# Mutating a minibinder against ClpS

The target was the bacterial ATP-dependent Clp protease adapter protein ClpS.

Target sequence: MSKAGTSESVKVKPQQTSQRPRPFKVLLHNDHYTSMEFVVYVLQAIFDKNGSEAQKIMLNVHQQGIGIAGIYPAAIAETKIDQVHKMAETDGFPLKCSMEPA

Starting minibinder: QNSYSFEANEELKEIAYLFLEFWKKQEGLEADLKAEYEARMTIRFFERRGNKEIVKVLKDILKVVEERVRRRRAEQ

In silico complex, binder last:
């Protein structure tokens, strides 16, 4: 990079690192009321896991309190969290989904 | 008509039996009440989606949970 000003002149946003999509882990949290079958359904329908992958992640949620549902750029992670919460609310489960930097 | 594939239903049955297996290792009325709630909500979920096969399995599991609740209450 010859000069920071040159890089800034081609962008309307902050520095390149602030614009670069950072990967985020999307997390499912155990709550003792959400069914194991619903968690697997969510992992398959929203996170595109196959049956074996979904079962392993579901067991992590059940046994360790938390499971990683996938890794996505922030905008996609936010969309998936919203989808999880809407589906859970529709079906009466208190399932919580969150994201954190990978 | 069942909208779930054969493979999908076999995976769901496996998970239902894992649920039963984990619950059998737990003790106390609180664990039983949580299992009853979980089973009933899961039955409702699959009823709304038309999966009669899994609903039948889950209803059988619910009966087992309800029987243990009755046995524990009778033992007091």

Every structure and every effect on binding described here was a computational prediction, not a measurement.

## Step 1: Ile15Ser/Arg48Tyr

Against the starting design, the first reference, Ile15Ser/Arg48Tyr was computed to be strongly negative for binding. Ile15 had rested against target Met36, Glu37 and Val40, while Arg48 had formed a salt bridge with target Asp91 and a hydrogen bond to the Thr90 backbone. The variant lacked both that hydrophobic bulk and that charge, and could not be placed reliably on ClpS.

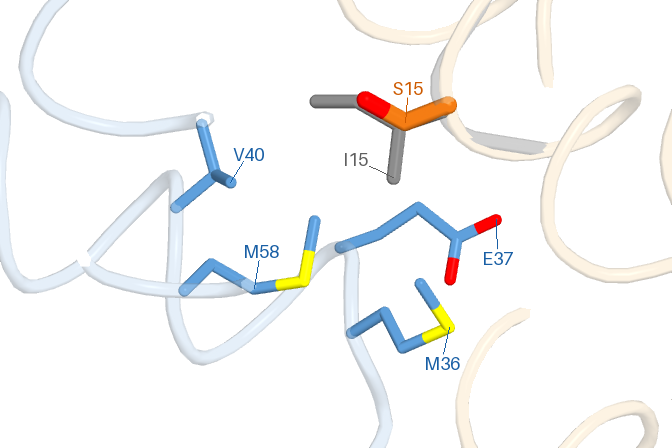
Ile15Ser overlaid on the earlier pose, with the old side chain gray, the new one orange, and target Met36, Glu37, Val40 and Met58 blue. Here and below, any dashes link polar atoms that lie close in one sampled model; the discussion ignores those that don't recur across predictions.

## Step 2: Glu38Lys

Benchmarked against the reference, Glu38Lys ranked far higher for predicted binding. Glu38 had touched target Thr34 and Ser35 and hydrogen-bonded to the Met36 backbone, but sat near the negative charge of target Glu37. Lysine lay against target His32 and Tyr33 instead. Relief from repulsion probably outweighed the lost hydrogen bond, and this variant became the reference.

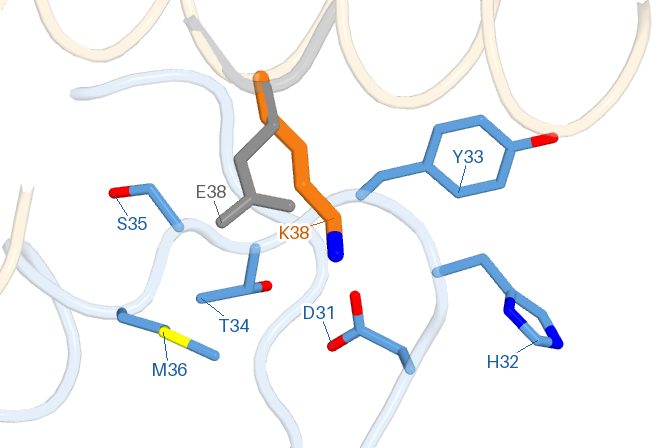
Glu38Lys with target Asp31 through Met36.

## Step 3: Phe19Trp/Thr42Asn

Phe19Trp/Thr42Asn was predicted to be highly unfavorable for binding. Phe19 had only grazed target Met36, whereas Thr42 had hydrogen-bonded to target Ser35 and touched Glu37. Either larger replacement might have crowded the interface, but the modelled complex was too uncertain to tell.

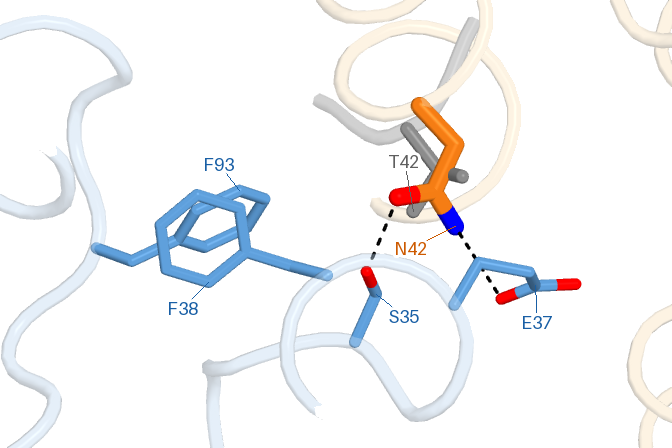
Thr42Asn with target Ser35, Glu37, Phe38 and Phe93.

## Step 4: Glu14Tyr/Tyr37Met

The computed effect of Glu14Tyr/Tyr37Met on binding was negative. Tyr14 made fuller contact with target Gln55 than glutamate had. Met37 still met target Tyr33, but lacked tyrosine's hydrogen bond to the target Gly92 backbone, a loss that may have outweighed the added packing.

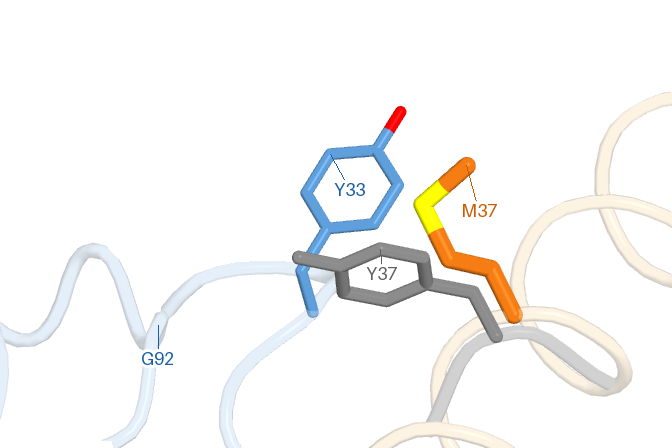
Tyr37Met with target Tyr33 and Gly92.

## Step 5: Glu11Ser/Phe22Val

The Glu11Ser/Phe22Val variant ranked below the reference for predicted binding. Ser11 gave up only faint contacts with target Gln44 and Gly51. Phe22 had nestled against target Met36, Leu59 and His62, while valine merely brushed Met36 and His62, making the missing ring the likelier cause.

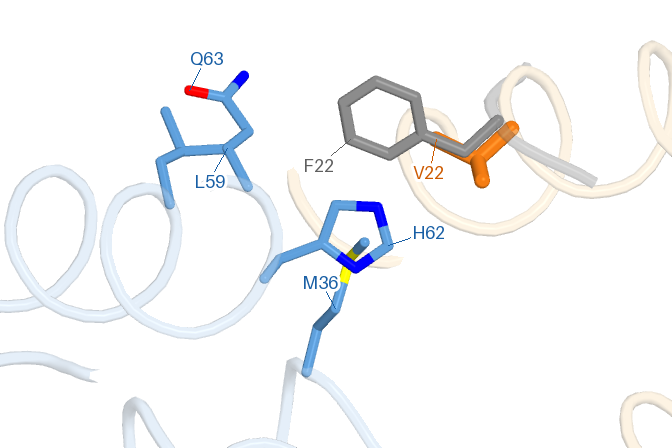
Phe22Val with target Met36, Leu59, His62 and Gln63.

## Step 6: Ser3Asn

Ser3Asn was predicted to be neutral for binding. Neither side chain at this binder loop position had lasting contact with ClpS, and the reference kept its serine.

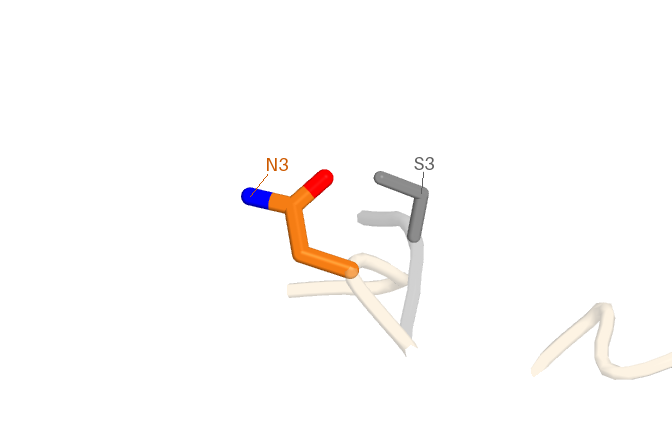
Ser3Asn, with no target residue near enough to draw.

## Step 7: Phe22Lys

Compared with the reference, Phe22Lys came out strongly negative for computed binding. Lysine still reached target Met36 and His62 but lost Leu59, and binder Ile15, also on the first helix, lost target Met58. A flexible, charged chain seemed a poor substitute for a ring on this largely hydrophobic patch.

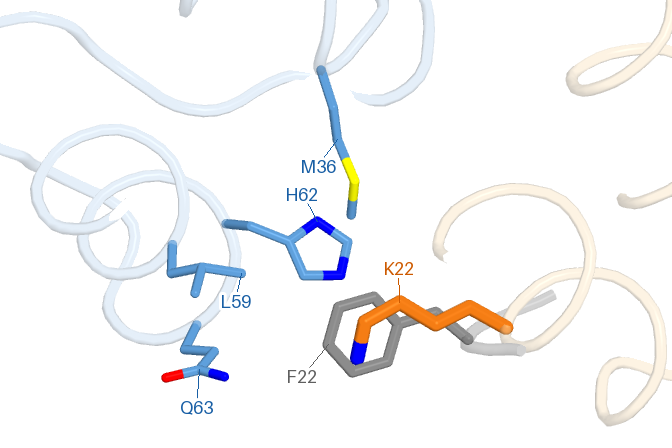
Phe22Lys with target Met36, Leu59, His62 and Gln63.

## Step 8: Leu18Tyr/Leu58Phe

Leu18Tyr/Leu58Phe ranked far below the reference for predicted binding. Leu18 had lightly touched target Gln55 and Leu59, and Leu58 had skimmed target Glu37. One of the rings may have been too bulky, but no dependable binding geometry emerged to show which.

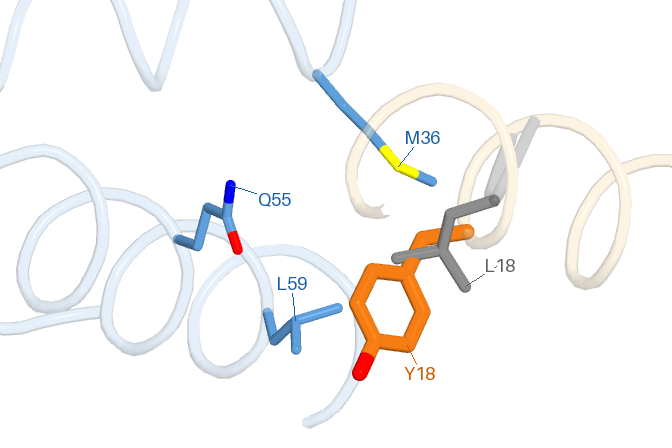
Leu18Tyr with target Met36, Gln55 and Leu59.

## Step 9: Arg48Glu

Arg48Glu was modelled as highly unfavorable for binding. Arginine, on the binder's second helix, had paired with target Asp91 and hydrogen-bonded to the Thr90 backbone. Glutamate lost both interactions and put a negative charge beside Asp91, probably turning attraction into repulsion.

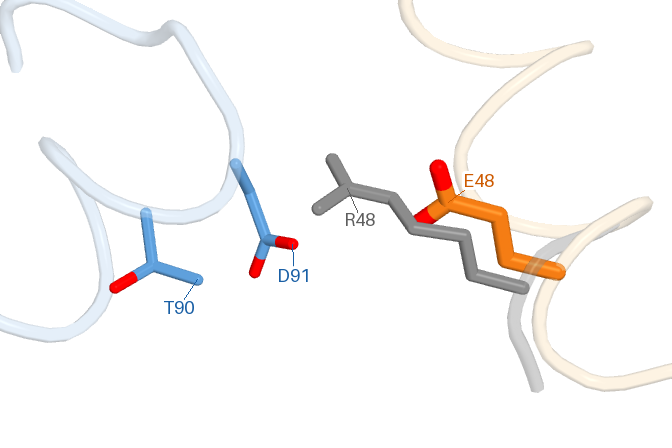
Arg48Glu with target Thr90 and Asp91.

## Step 10: Met41Thr

Relative to the reference, Met41Thr was computed to be negative for binding. Methionine had spanned Gly92 and Phe93 in a target loop. Threonine retained only Phe93, suggesting that reach mattered here.

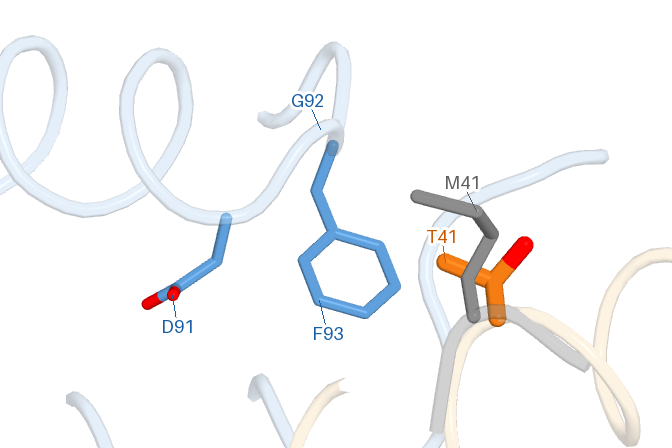
Met41Thr with target Asp91, Gly92 and Phe93.

## Step 11: Lys38Met/Leu58Tyr

The Lys38Met/Leu58Tyr variant ranked higher for predicted binding and became the reference. Where lysine had met target His32 and Tyr33, Met38 lay along Tyr33, Thr34 and Ser35. On the third helix, Tyr58 turned a glancing contact with target Glu37 into packing and a hydrogen bond. Binder Tyr4 and Phe6 also gained contact with target Tyr41. Either mutation, or both, could have supplied the benefit.

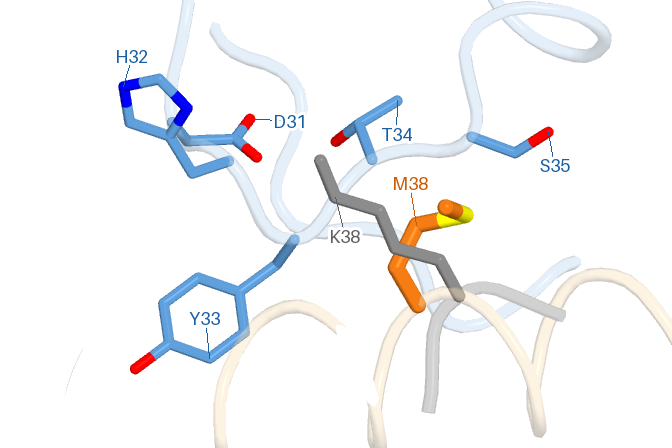
Lys38Met with target Asp31 through Ser35.

## Step 12: Tyr37His

Tyr37His was predicted to be unfavorable for binding. Histidine kept the contact with target Tyr33 but, like methionine earlier, lost the hydrogen bond to the target Gly92 backbone. Tyrosine's advantage probably lay in holding a hydroxyl far enough out to make that bond.

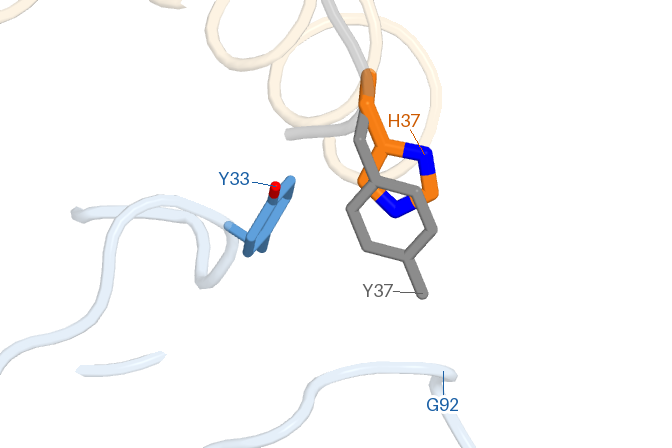
Tyr37His with target Tyr33 and Gly92.

## Step 13: Ile15Leu/Thr42Ser

The computed effect of Ile15Leu/Thr42Ser on binding was strongly negative. Leu15 kept target Glu37 but traded Met36 and Met58 for Val40 and Gln55. Ser42 lost the hydrogen bond to target Ser35 despite retaining a hydroxyl. Both mutations removed a branch near the backbone, which may have held the original side chains in place.

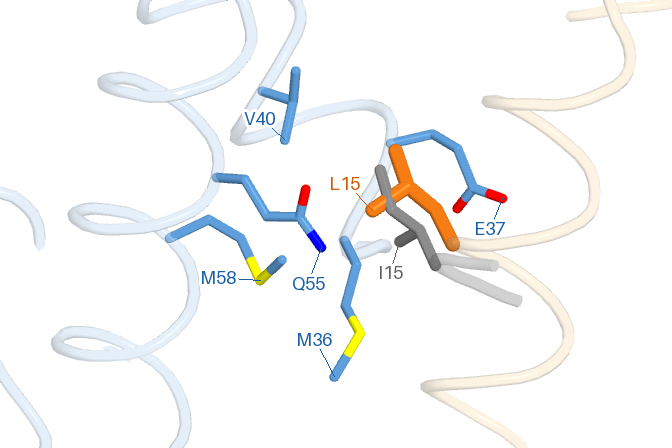
Ile15Leu with target Met36, Glu37, Val40, Gln55 and Met58.

## Step 14: Lys34Leu/Met41Gln

Against the reference, Lys34Leu/Met41Gln ranked far lower for predicted binding. Lys34 had lain against target His32 and Tyr33, which the shorter leucine scarcely reached. Gln41 still met target Phe93, but with a more polar side chain, and binder Tyr37 lost its hydrogen bond to target Gly92. The two mutations' effects could not be separated.

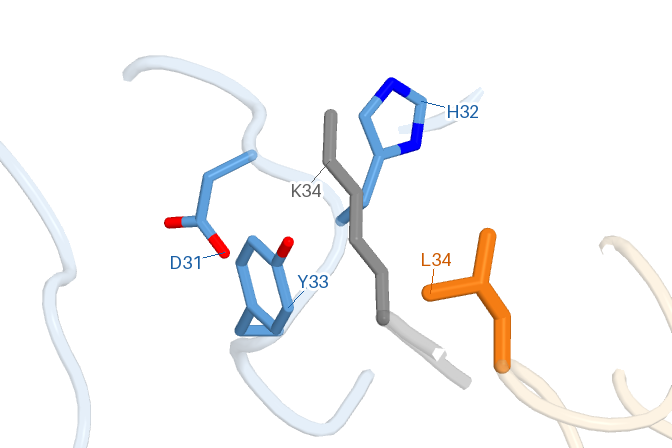
Lys34Leu with target Asp31, His32 and Tyr33.

## Step 15: Tyr4Leu/Ala35Tyr

Tyr4Leu/Ala35Tyr was modelled as neutral for binding and was not kept. Leu4 gave up tyrosine's contacts with target Tyr41, Gln44 and Ala45, while binder position 35 had no persistent contact either way. Binder Phe19 gained target Met58, Leu59 and His62, perhaps compensating.

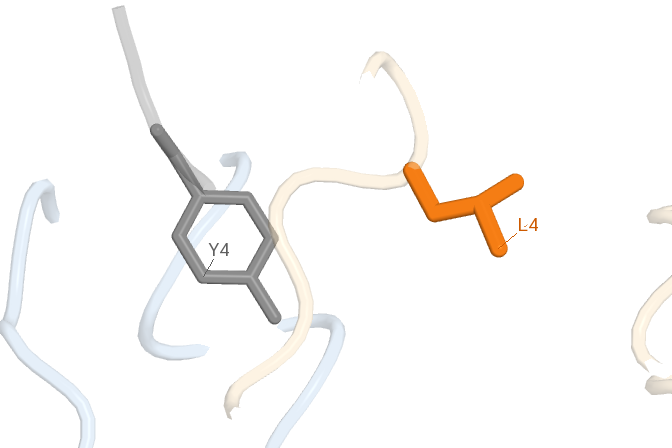
Tyr4Leu, with the old binder overlaid on the new pose and no target residue near enough to draw.

## Step 16: Ala35Ser/Met38Tyr

Compared with the reference, Ala35Ser/Met38Tyr was strongly negative for computed binding. Binder position 35 again stayed out of contact. Tyr38 left target Tyr33 and hydrogen-bonded to the Met36 backbone, as glutamate once had, while binder Tyr4 and Phe6 lost target Tyr41. The bulky ring may have shifted how the binder sat.

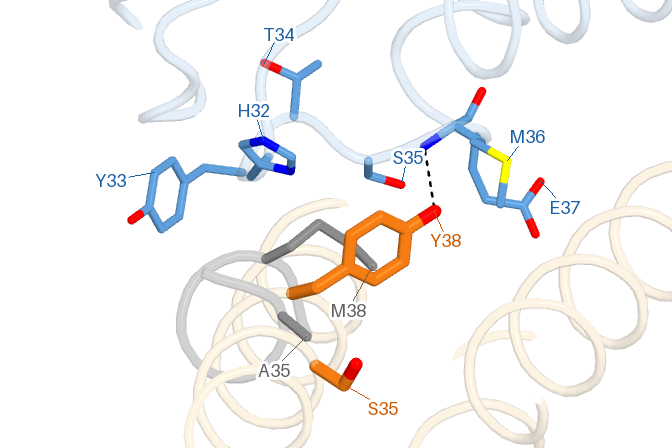
Met38Tyr and Ala35Ser with target His32 through Glu37.

## Step 17: Phe46Trp

Phe46Trp ranked far below the reference for predicted binding. Tryptophan kept phenylalanine's contact with target Glu37 and added a hydrogen bond, so local contacts did not explain the drop. Its bulk may have acted at a distance, since binder Phe6 lost target Val40 and Tyr41, and binder Glu7 lost a hydrogen bond to target Gln44.

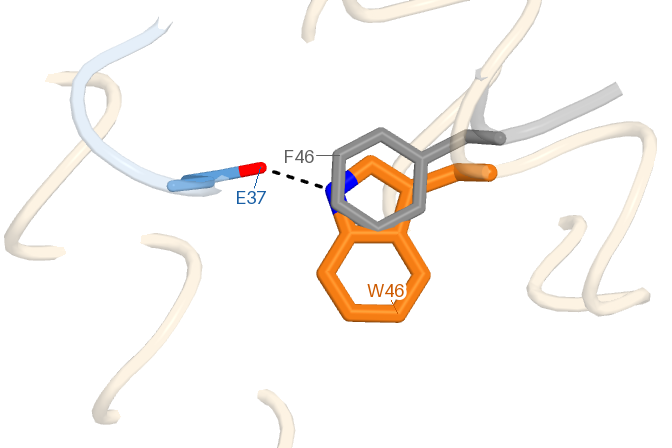
Phe46Trp with target Glu37.

## Step 18: Ser3Asn/Ile54Met

Ser3Asn/Ile54Met was predicted to be favorable for binding, and both mutations entered the reference. Asn3 stayed clear of ClpS, while Met54 on the third helix just reached target Glu37, which isoleucine had not steadily touched. Ser3Asn alone had been neutral in an earlier reference, pointing to Met54, although so faint a contact hardly explained the gain.

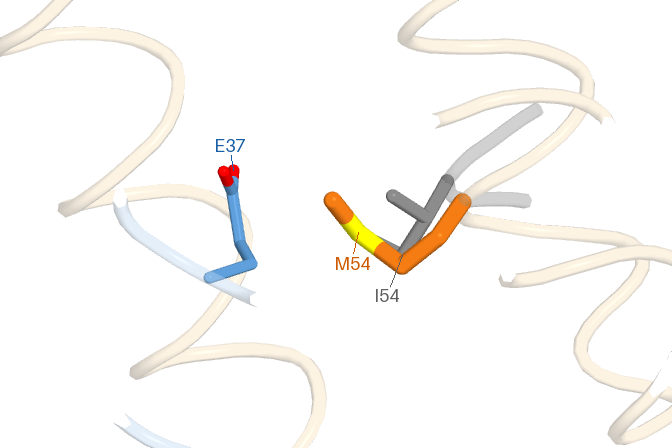
Ile54Met with target Glu37.

## Step 19: Met38Leu/Arg49Met

Computed binding was flat for Met38Leu/Arg49Met, leaving the reference unchanged. Leu38 kept target Tyr33 and exchanged Ser35 for Thr34. Met49 stayed against target Tyr41 but lost arginine's salt bridge with Asp91, suggesting that this bridge was dispensable, unless Leu38 offset its loss.

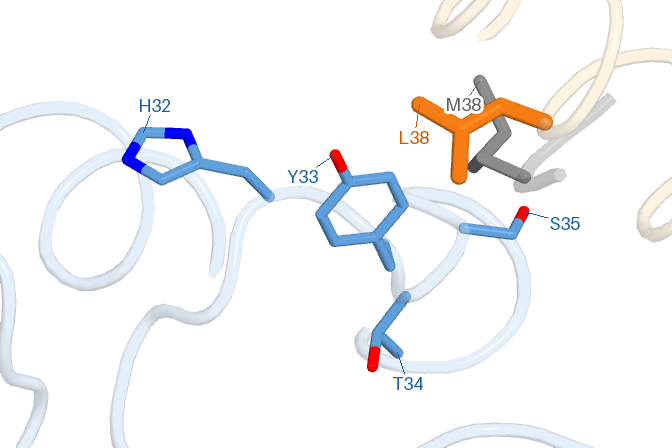
Met38Leu with target His32, Tyr33, Thr34 and Ser35.

## The best design: Ser3Asn/Glu38Met/Ile54Met/Leu58Tyr

The step 18 variant was the best overall, ranking far above the start for predicted binding, with a confidently modelled interface.

Final sequence: QNNYSFEANEELKEIAYLFLEFWKKQEGLEADLKAEYMARMTIRFFERRGNKEMVKVYKDILKVVEERVRRRRAEQ

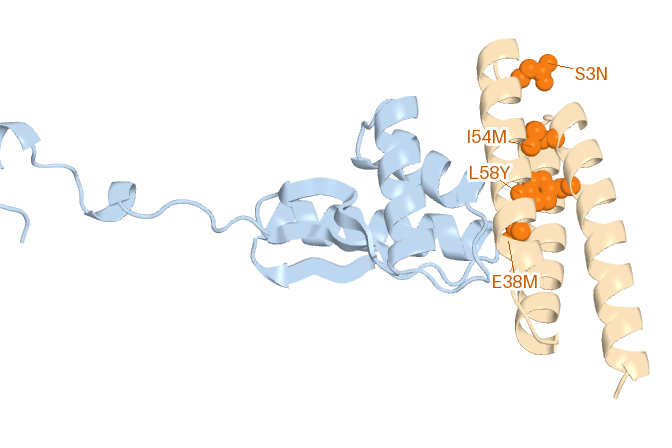
The whole final complex, with ClpS pale blue, the binder pale orange, and side chains that differ from the start as orange spheres.

## What ClpS wants from a binder

On the binder's first helix, the predictions favored hydrophobic side chains around target Met36: a branched Ile15 that also reached Met58, and an aromatic Phe22 against Leu59 and His62.

On the second helix, they favored a long Met41 against target Gly92 and Phe93, the Tyr37 hydroxyl at the target Gly92 backbone, and a positive Arg48 beside target Asp91. Binder Phe46 was preferred to a larger ring. Support for Lys34 along target His32 and Tyr33, and for Thr42 hydrogen-bonding to target Ser35, came only from paired mutations. Binder Phe45 lay against target Phe38, Tyr41 and Asp91 but was never varied.

Around target Glu37 and the loop before it, the favored combination was an uncharged, nonaromatic residue at binder position 38, methionine or perhaps leucine, with a hydrogen-bonding Tyr58 and probably Met54 on the third helix.

The predictions argued against negative charge at binder positions 38 and 48, lysine at 22, and shorter side chains at 37 and 41. They also cautioned against adding bulk for an extra hydrogen bond at 38 or 46, where the variants that did so lost contacts elsewhere and ranked far lower.